The target is a cupin 2 conserved barrel domain-containing protein from Achromobacter, possibly just one domain of it: MALKHAAFLDVIDLRTLHCEHGEAVSVSLMKTAHMQLLQLVLPAGRGLPQHAVAGEITIHCLTGEVEVTSPAGIHQLRENQLMALAAHEPHALQGVRDATVLVTVLHAA

The starting binder is a nanobody, numbered sequentially along its chain: QVQLQESGGGSVQAGGSLKLSCAASGRIFRIILMGWFRQAPGQDREFVATIFDNGYTYYADSVKGRFTISRDNAKNTGYLQMNSLKPEDTAVYYCAAVVRGPDDPLRAHYYWGQGTQVTVSS

Predicted structure:
Amino acid sequence: MALKHAAFLDVIDLRTLHCEHGEAVSVSLMKTAHMQLLQLVLPAGRGLPQHAVAGEITIHCLTGEVEVTSPAGIHQLRENQLMALAAHEPHALQGVRDATVLVTVLHAA
Amino acid sequence: QVQLQESGGGSVQAGGSLKLSCAASGRIFRIILMGWFRQAPGQDREFVATIFDNGYTYYADSVKGRFTISRDNAKNTGYLQMNSLKPEDTAVYYCAAVVRGPDDPLRAHYYWGQGTQVTVSS
Repeated sequence: MALKHAAFLDVIDLRTLHCEHGEAVSVSLMKTAHMQLLQLVLPAGRGLPQHAVAGEITIHCLTGEVEVTSPAGIHQLRENQLMALAAHEPHALQGVRDATVLVTVLHAA
Repeated sequence: QVQLQESGGGSVQAGGSLKLSCAASGRIFRIILMGWFRQAPGQDREFVATIFDNGYTYYADSVKGRFTISRDNAKNTGYLQMNSLKPEDTAVYYCAAVVRGPDDPLRAHYYWGQGTQVTVSS
């Protein structure tokens, strides 16, 4: 968590990747009382195992291709495709091709 | 391809226990998750429990506290320990798994078992 979160009214350019030691990394872009925005970097074959999230989320594939798996099925997201998950829906996420993803988390107050 | 074989079903009295197994066989690189679903006569199939390859588990509210899911990665086998069984747990139990094969490990496939009957009498 070395990067500063965006404030309300800041413009976030999702084409910008954040790098550490010459490699693009996943970052938290913004966190408020009710939401969080995450930019994920998922190289092909790499994923983020995740526990269920207490809030509703969206997963938006910005570039590349990712696979979202859940007990209910397997879903592919290509560039500019998104899906929403209900609160507590368990899932895993993995790059099929080098991908960047925007995740929005909605919290109850 | 991949085949899932359930075992361990049967009949028990209310309050009893059963342990279901789901053995996966075939060409397997990685099992991302294993899960259990059940279907009673005249009902829709319902989710029971799942376990991910990182050990995360999730349960339907109706079985939470009574059922425990686990897996043995060396044997490609999942288990469902069912305690404090009730007549409403009577159903055919299906194993499911999300599996990546060695020929295309970047894409997963969803597999179902054939089902095993669990009957709980009062």

The site spans strands and loops of the target. Its Pro71 and Pro90 offer nonpolar surfaces to the binder's CDR1, CDR2 and nearby framework, while its acidic Glu65 and Glu67 face CDR3. All structures and binding outcomes here are computed, not measured. Each step makes one or two swaps in the incumbent, the best binder so far.

Is Leu33Pro/Asn54Ser harmful or helpful? Very harmful, the model predicts, and no reliable complex emerges. Leu33 in CDR1 rests on the target's Ser70 and Pro71, and Asn54 in CDR2 on its Pro49. Proline restricts the backbone and serine has less reach, so either could be responsible.

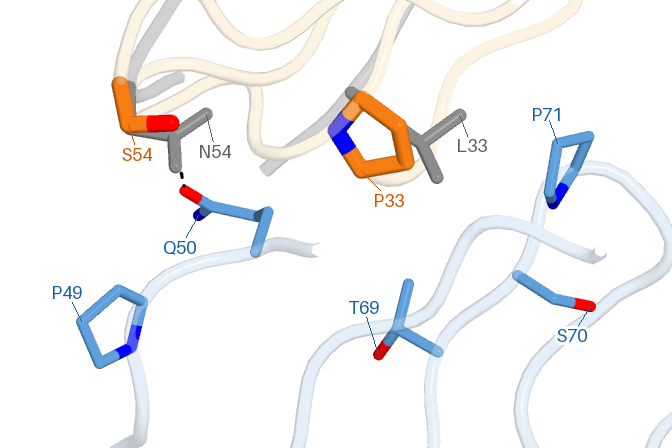
Leu33Pro/Asn54Ser near the target's Pro49, Ser70 and Pro71, with old side chains gray, new ones orange and target residues blue. These views use one predicted model apiece and draw its polar contacts as dashes; some don't hold up in repeat predictions, and the text doesn't count them.

Would Thr50Val/Phe52His strengthen the binder's grip? No, the predicted grip is far weaker, with no dependable pose. In CDR2, Thr50 touches the target's Pro71, while Phe52 covers its Pro90, His91 and Ala92. Histidine's smaller, more polar ring may suit that patch poorly, though the loss of threonine's hydroxyl could also matter.

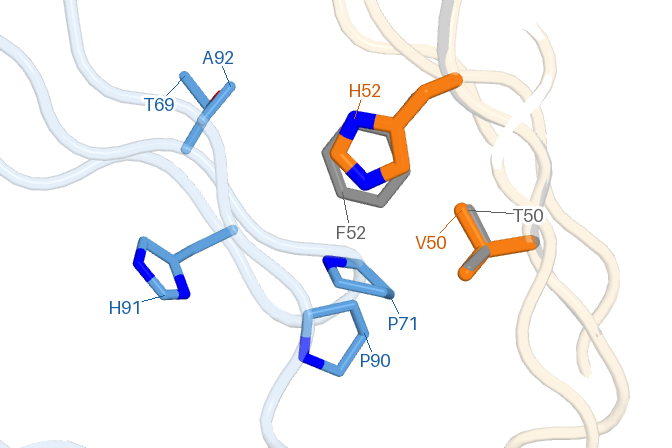
Thr50Val/Phe52His laid onto the earlier pose, with the target's Pro71, Pro90, His91 and Ala92.

In the model, does Phe52Trp/Tyr110Gln tighten or loosen the complex? It tightens it, and this variant becomes the incumbent. Trp52 keeps phenylalanine's contacts and extends to the target's Gln50, Thr69 and Ser70. In CDR3, Tyr110 had packed on the target's Pro71 and Gly73 and hydrogen-bonded to the Pro71 backbone, whereas Gln110 only grazes the surface.

Other binder residues adjust: Asn54 hydrogen-bonds to the target's Gln50 and Tyr56 packs against it, Leu33 shifts to Thr69, and Phe37 leaves Pro71. The broader ring plausibly drives the gain, but the two swaps come together.

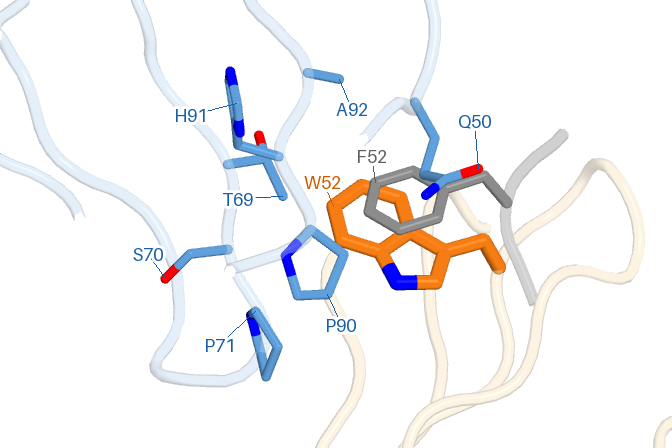
Phe52Trp among the target's Gln50, Thr69, Ser70, Pro90, His91 and Ala92.

Is the Arg107Asp variant a poorer binder than the incumbent? Yes, far poorer by prediction, and it finds no convincing placement. Arg107 in CDR3 forms a salt bridge with the target's Glu65 and lies against Val96. Although the target's Arg97 is close, a short acidic side chain probably gains less from that neighbor than it loses by facing Glu65.

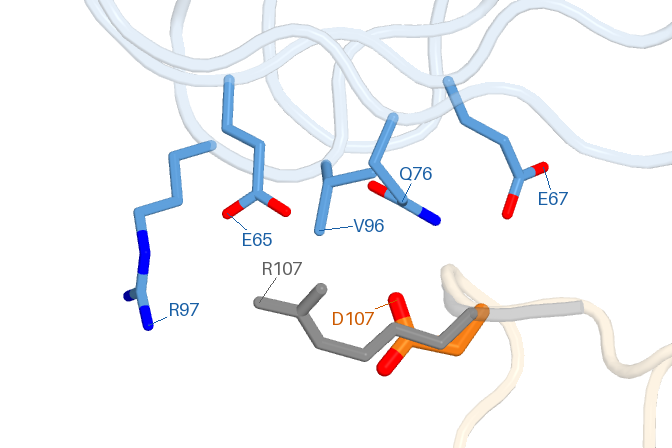
Arg107Asp laid onto the earlier pose, near the target's Glu65, Val96 and Arg97.

Does Leu33Ser/Arg100Phe harm or help? It does great harm in the model, leaving the pose uncertain. Leu33 packs on the target's Thr69, and Arg100 in CDR3 makes a salt bridge with Glu67 and a hydrogen bond to Gln94. Phenylalanine's side chain can make neither bond, and serine offers less packing surface, so both swaps are suspects.

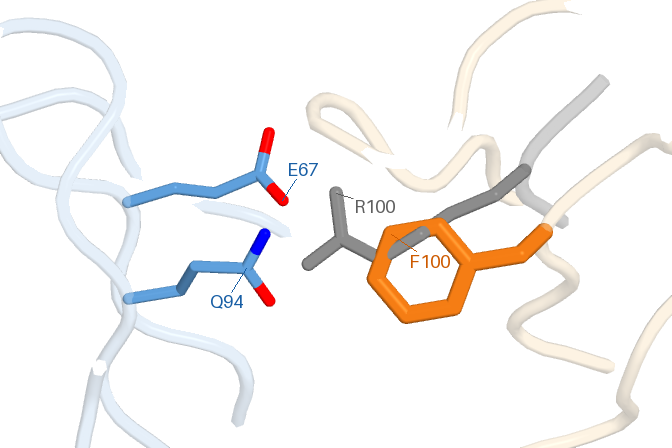
Arg100Phe beside the target's Glu67 and Gln94.

Would Thr50Asn/Asn54Ala give a stronger hold? No, the computed hold is much weaker, and the binder has no clear position. Asparagine at 50 brings a polar amide to the target's nonpolar Pro71, while alanine at 54 removes the amide that bonds to its Gln50. Either mismatch could explain the result.

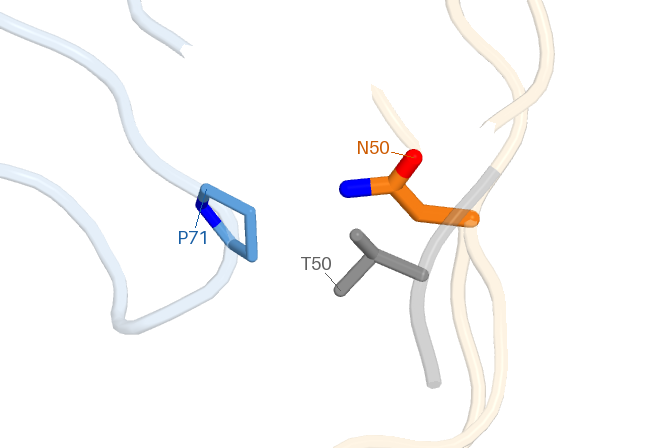
Thr50Asn beside the target's Pro71.

Does Asn54Tyr tighten or loosen the modelled complex? It loosens it greatly, and no trustworthy pose remains. This lone swap replaces the small amide bonded to the target's Gln50 with a bulky ring. Since serine and alanine also appear here in losing pairs, asparagine's particular length and hydrogen bonding may be what fits.

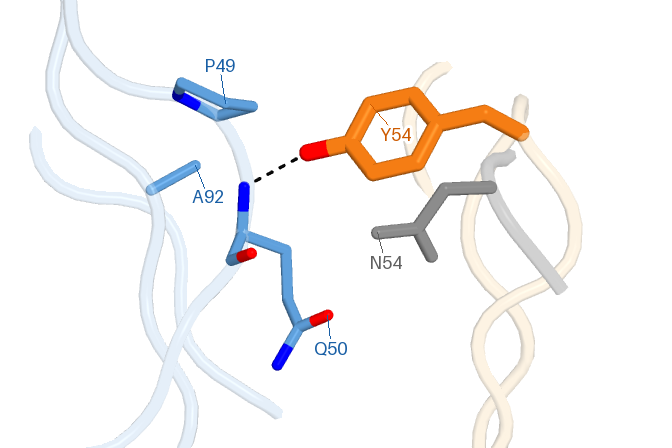
Asn54Tyr near the target's Pro49, Gln50 and Ala92.

Does Ala108Ser make a poorer binder than the incumbent? No, it is predicted to bind better, and it is carried forward. This CDR3 position already hydrogen-bonds to the target's Glu67 through its backbone. Serine keeps that bond, adds another to Glu67 and packs on Ile74. A hydroxyl seems to supply a partner for the carboxylate at little cost in space.

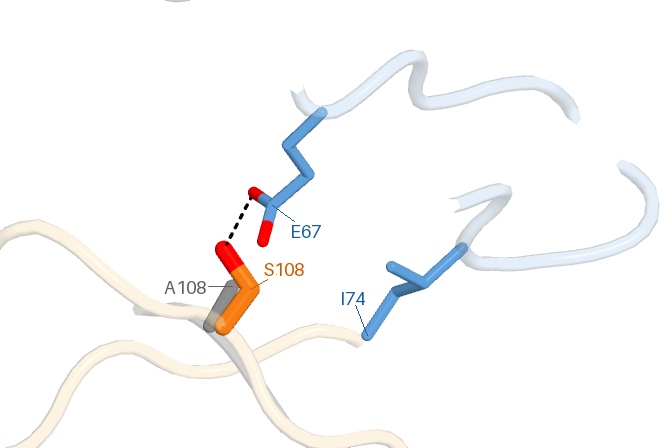
Ala108Ser with the target's Glu67 and Ile74.

Is Tyr56Gly/Ser108Ile harmful or helpful? Severely harmful, according to the model, which cannot place the binder reliably. Glycine removes the CDR2 ring lying on the target's Gln50 and Pro90. Isoleucine puts a branched, greasy group where serine's hydroxyl meets Glu67. Lost packing and crowding are both plausible causes.

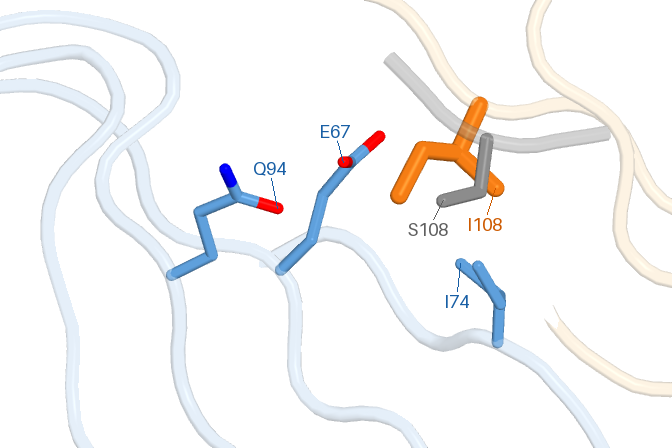
Ser108Ile near the target's Glu67, Ile74 and Gln94.

Would Ile32Leu strengthen the grip? No, predicted binding stays roughly where it was, and the incumbent stands. Both side chains at this CDR1 position merely brush the target's Thr69, so moving a branch probably changes little.

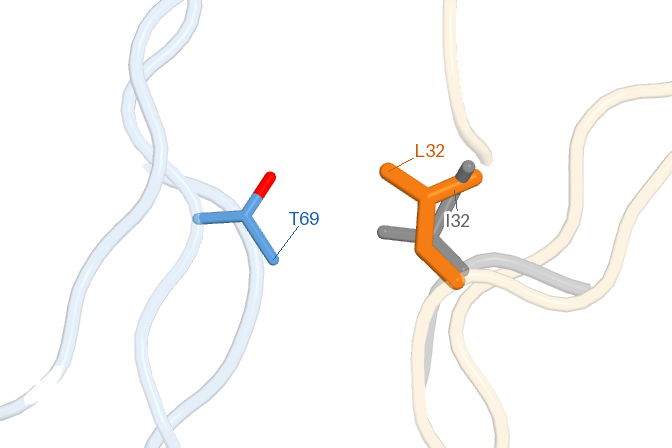
Ile32Leu beside the target's Thr69.

In the model, does Leu33Trp/Leu106Asn tighten or loosen the complex? It tightens it, giving a new incumbent. Where Leu33 touched the target's Thr69, Trp33 packs on Ser70 and Pro71 and hydrogen-bonds to the Ser70 backbone, as suits a broad ring carrying an NH group. In CDR3, Leu106 only skimmed the target around Gly45, Gln94 and Val96, while Asn106 makes a backbone hydrogen bond to Gln94.

The binder's Trp52 also trades the target's Ala92 for Pro71, and Asn54 adds a bond to the Gln50 backbone. Both swapped positions gain interactions, so neither can take sole credit.

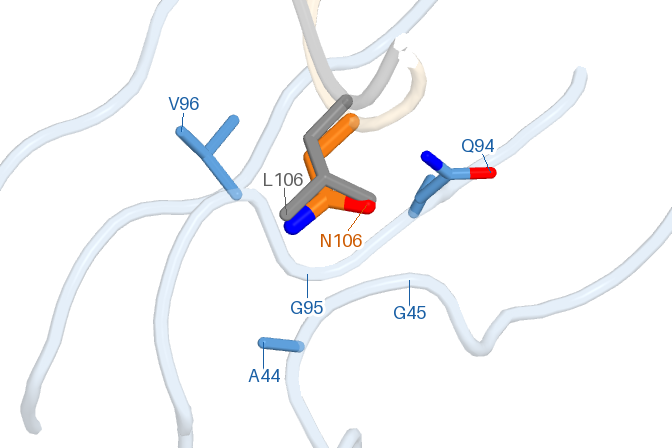
Leu106Asn near the target's Gly45, Gln94 and Val96.

Is the Gly101Leu/Asp104Asn variant a poorer binder than the incumbent? No, it is predicted to be about equivalent, and it is not adopted. Neither CDR3 position keeps steady contact with the target before or after, which probably explains why added bulk and a lost charge matter so little.

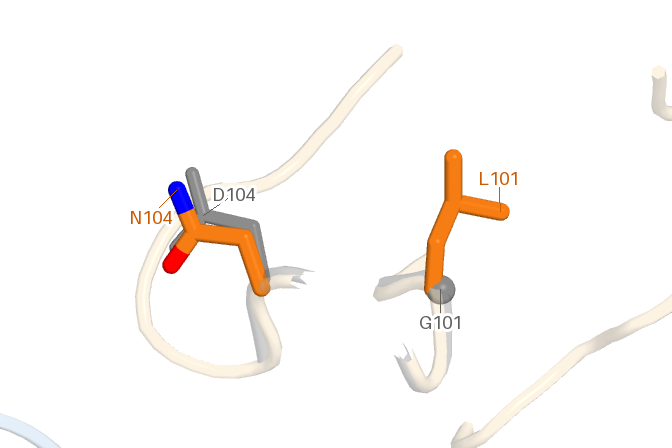
Gly101Leu/Asp104Asn, with no target residue close enough to draw.

Does Ser108Tyr/Gln110Met harm or help? The model predicts heavy harm and yields no credible pose. Gln110 makes only glancing contact with the target's Ala72, Gly73 and Ile74, whereas Ser108 sits against Glu67 and Ile74. Crowding by tyrosine is the likelier cause, echoing isoleucine at 108, though neither is tested alone.

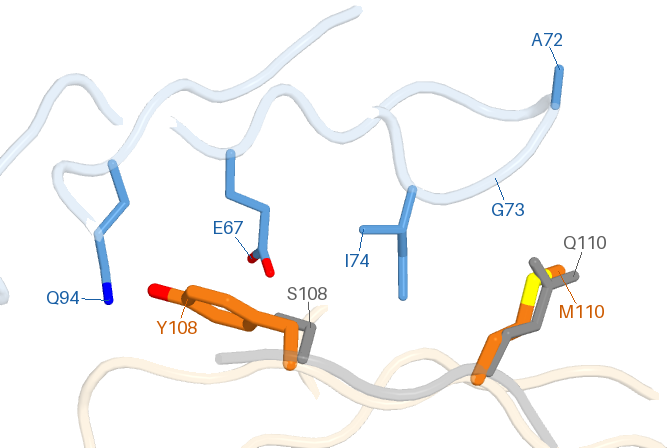
Ser108Tyr/Gln110Met laid onto the earlier pose, with the target's Glu67, Ala72, Gly73 and Ile74.

Would Arg100Leu/Arg107Ile make the binder hold on more firmly? No, the computed grip weakens drastically, and the pose becomes unreliable. The arginines pair with the target's Glu67 and Glu65, respectively. Hydrophobic replacements might still pack on Gln94 and Val96, but they would leave both acids without their positive partners.

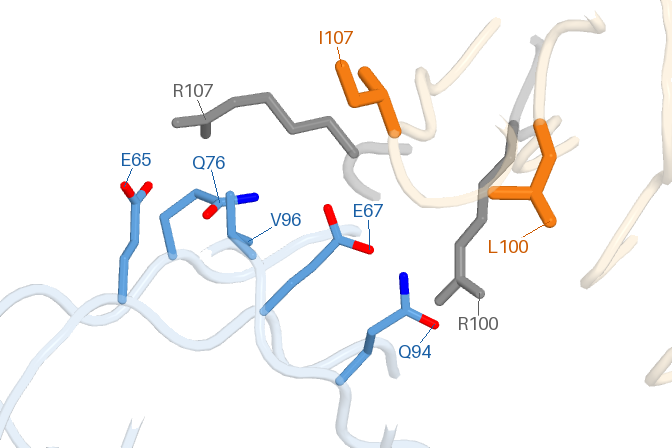
Arg100Leu/Arg107Ile laid onto the earlier pose, near the target's Glu65, Glu67, Gln94 and Val96.

Does Asp104Asn/Pro105Ser tighten or loosen the modelled complex? Neither, to any clear degree, so the incumbent stays. Position 104 remains out of steady contact. Pro105 has a backbone hydrogen bond to the target's Gln94, whereas Ser105 just grazes Val96. The binder's Arg100 loses its salt bridge and Ser108 leaves Ile74, but Asn106 gains packing on Gly45 and a bond to the Val96 backbone. These changes in CDR3 may roughly cancel.

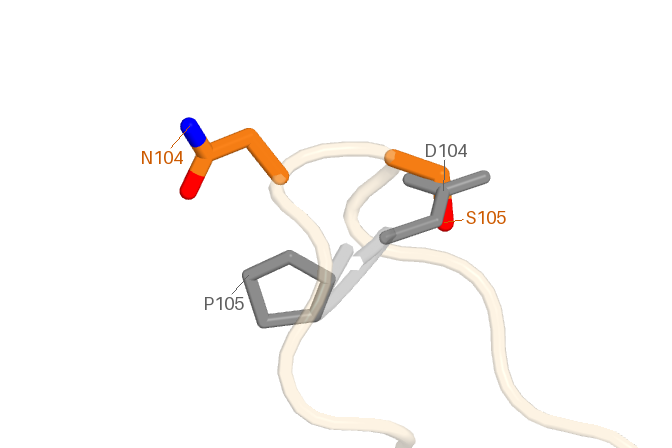
Asp104Asn/Pro105Ser, with the old binder laid onto the new pose and no target residue close enough to draw.

Is the Trp52Thr variant a poorer binder than the incumbent? Yes, a much poorer one by prediction. Tryptophan spans the target's Gln50, Thr69, Ser70, Pro71, Pro90 and His91, while threonine reaches only Gln50. The binder's Trp33 and Asn54 lose their hydrogen bonds too, suggesting that the large ring also holds its neighbors in place.

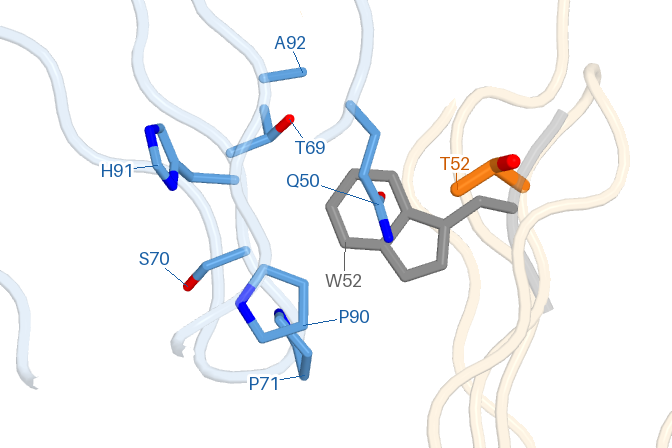
Trp52Thr with the target's Gln50, Thr69, Ser70, Pro71, Pro90 and His91.

The best design overall carries Leu33Trp/Phe52Trp/Leu106Asn/Ala108Ser/Tyr110Gln. It is predicted to bind far better than the starting nanobody, with a confidently modelled interface.

Its sequence is: QVQLQESGGGSVQAGGSLKLSCAASGRIFRIIWMGWFRQAPGQDREFVATIWDNGYTYYADSVKGRFTISRDNAKNTGYLQMNSLKPEDTAVYYCAAVVRGPDDPNRSHQYWGQGTQVTVSS

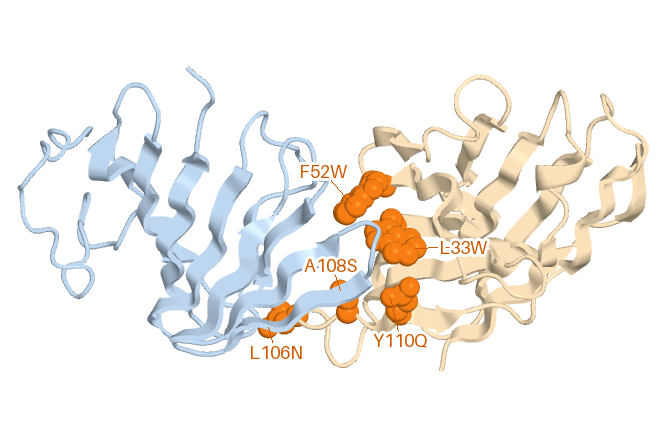
The whole final complex, with the target pale blue, the binder pale orange and side chains that differ from the start as orange spheres.

The predictions favor a binder that covers the target's Pro71 and Pro90 region with broad aromatic side chains. Trp52 has the clearest support, and is joined by Trp33, Phe47, Tyr56 and Tyr58, with Thr50 also against Pro71. Beside them, the small amide of Asn54 suits the target's Gln50.

On the acidic strand, the predictions favor Arg107 facing the target's Glu65, and Arg100 and a small hydroxyl at 108 facing Glu67, although the Arg100 salt bridge can be lost when other contacts form. The binder's backbone at 105 and 106 bonds to the target's Gln94, and positions 32, 101 and 104 tolerate the swaps tried. The clearest things to avoid are a small side chain at 52, a bulky ring at 54 and a negative charge at 107. Paired swaps also caution against bulk at 108 and against hydrophobic replacements for the arginines.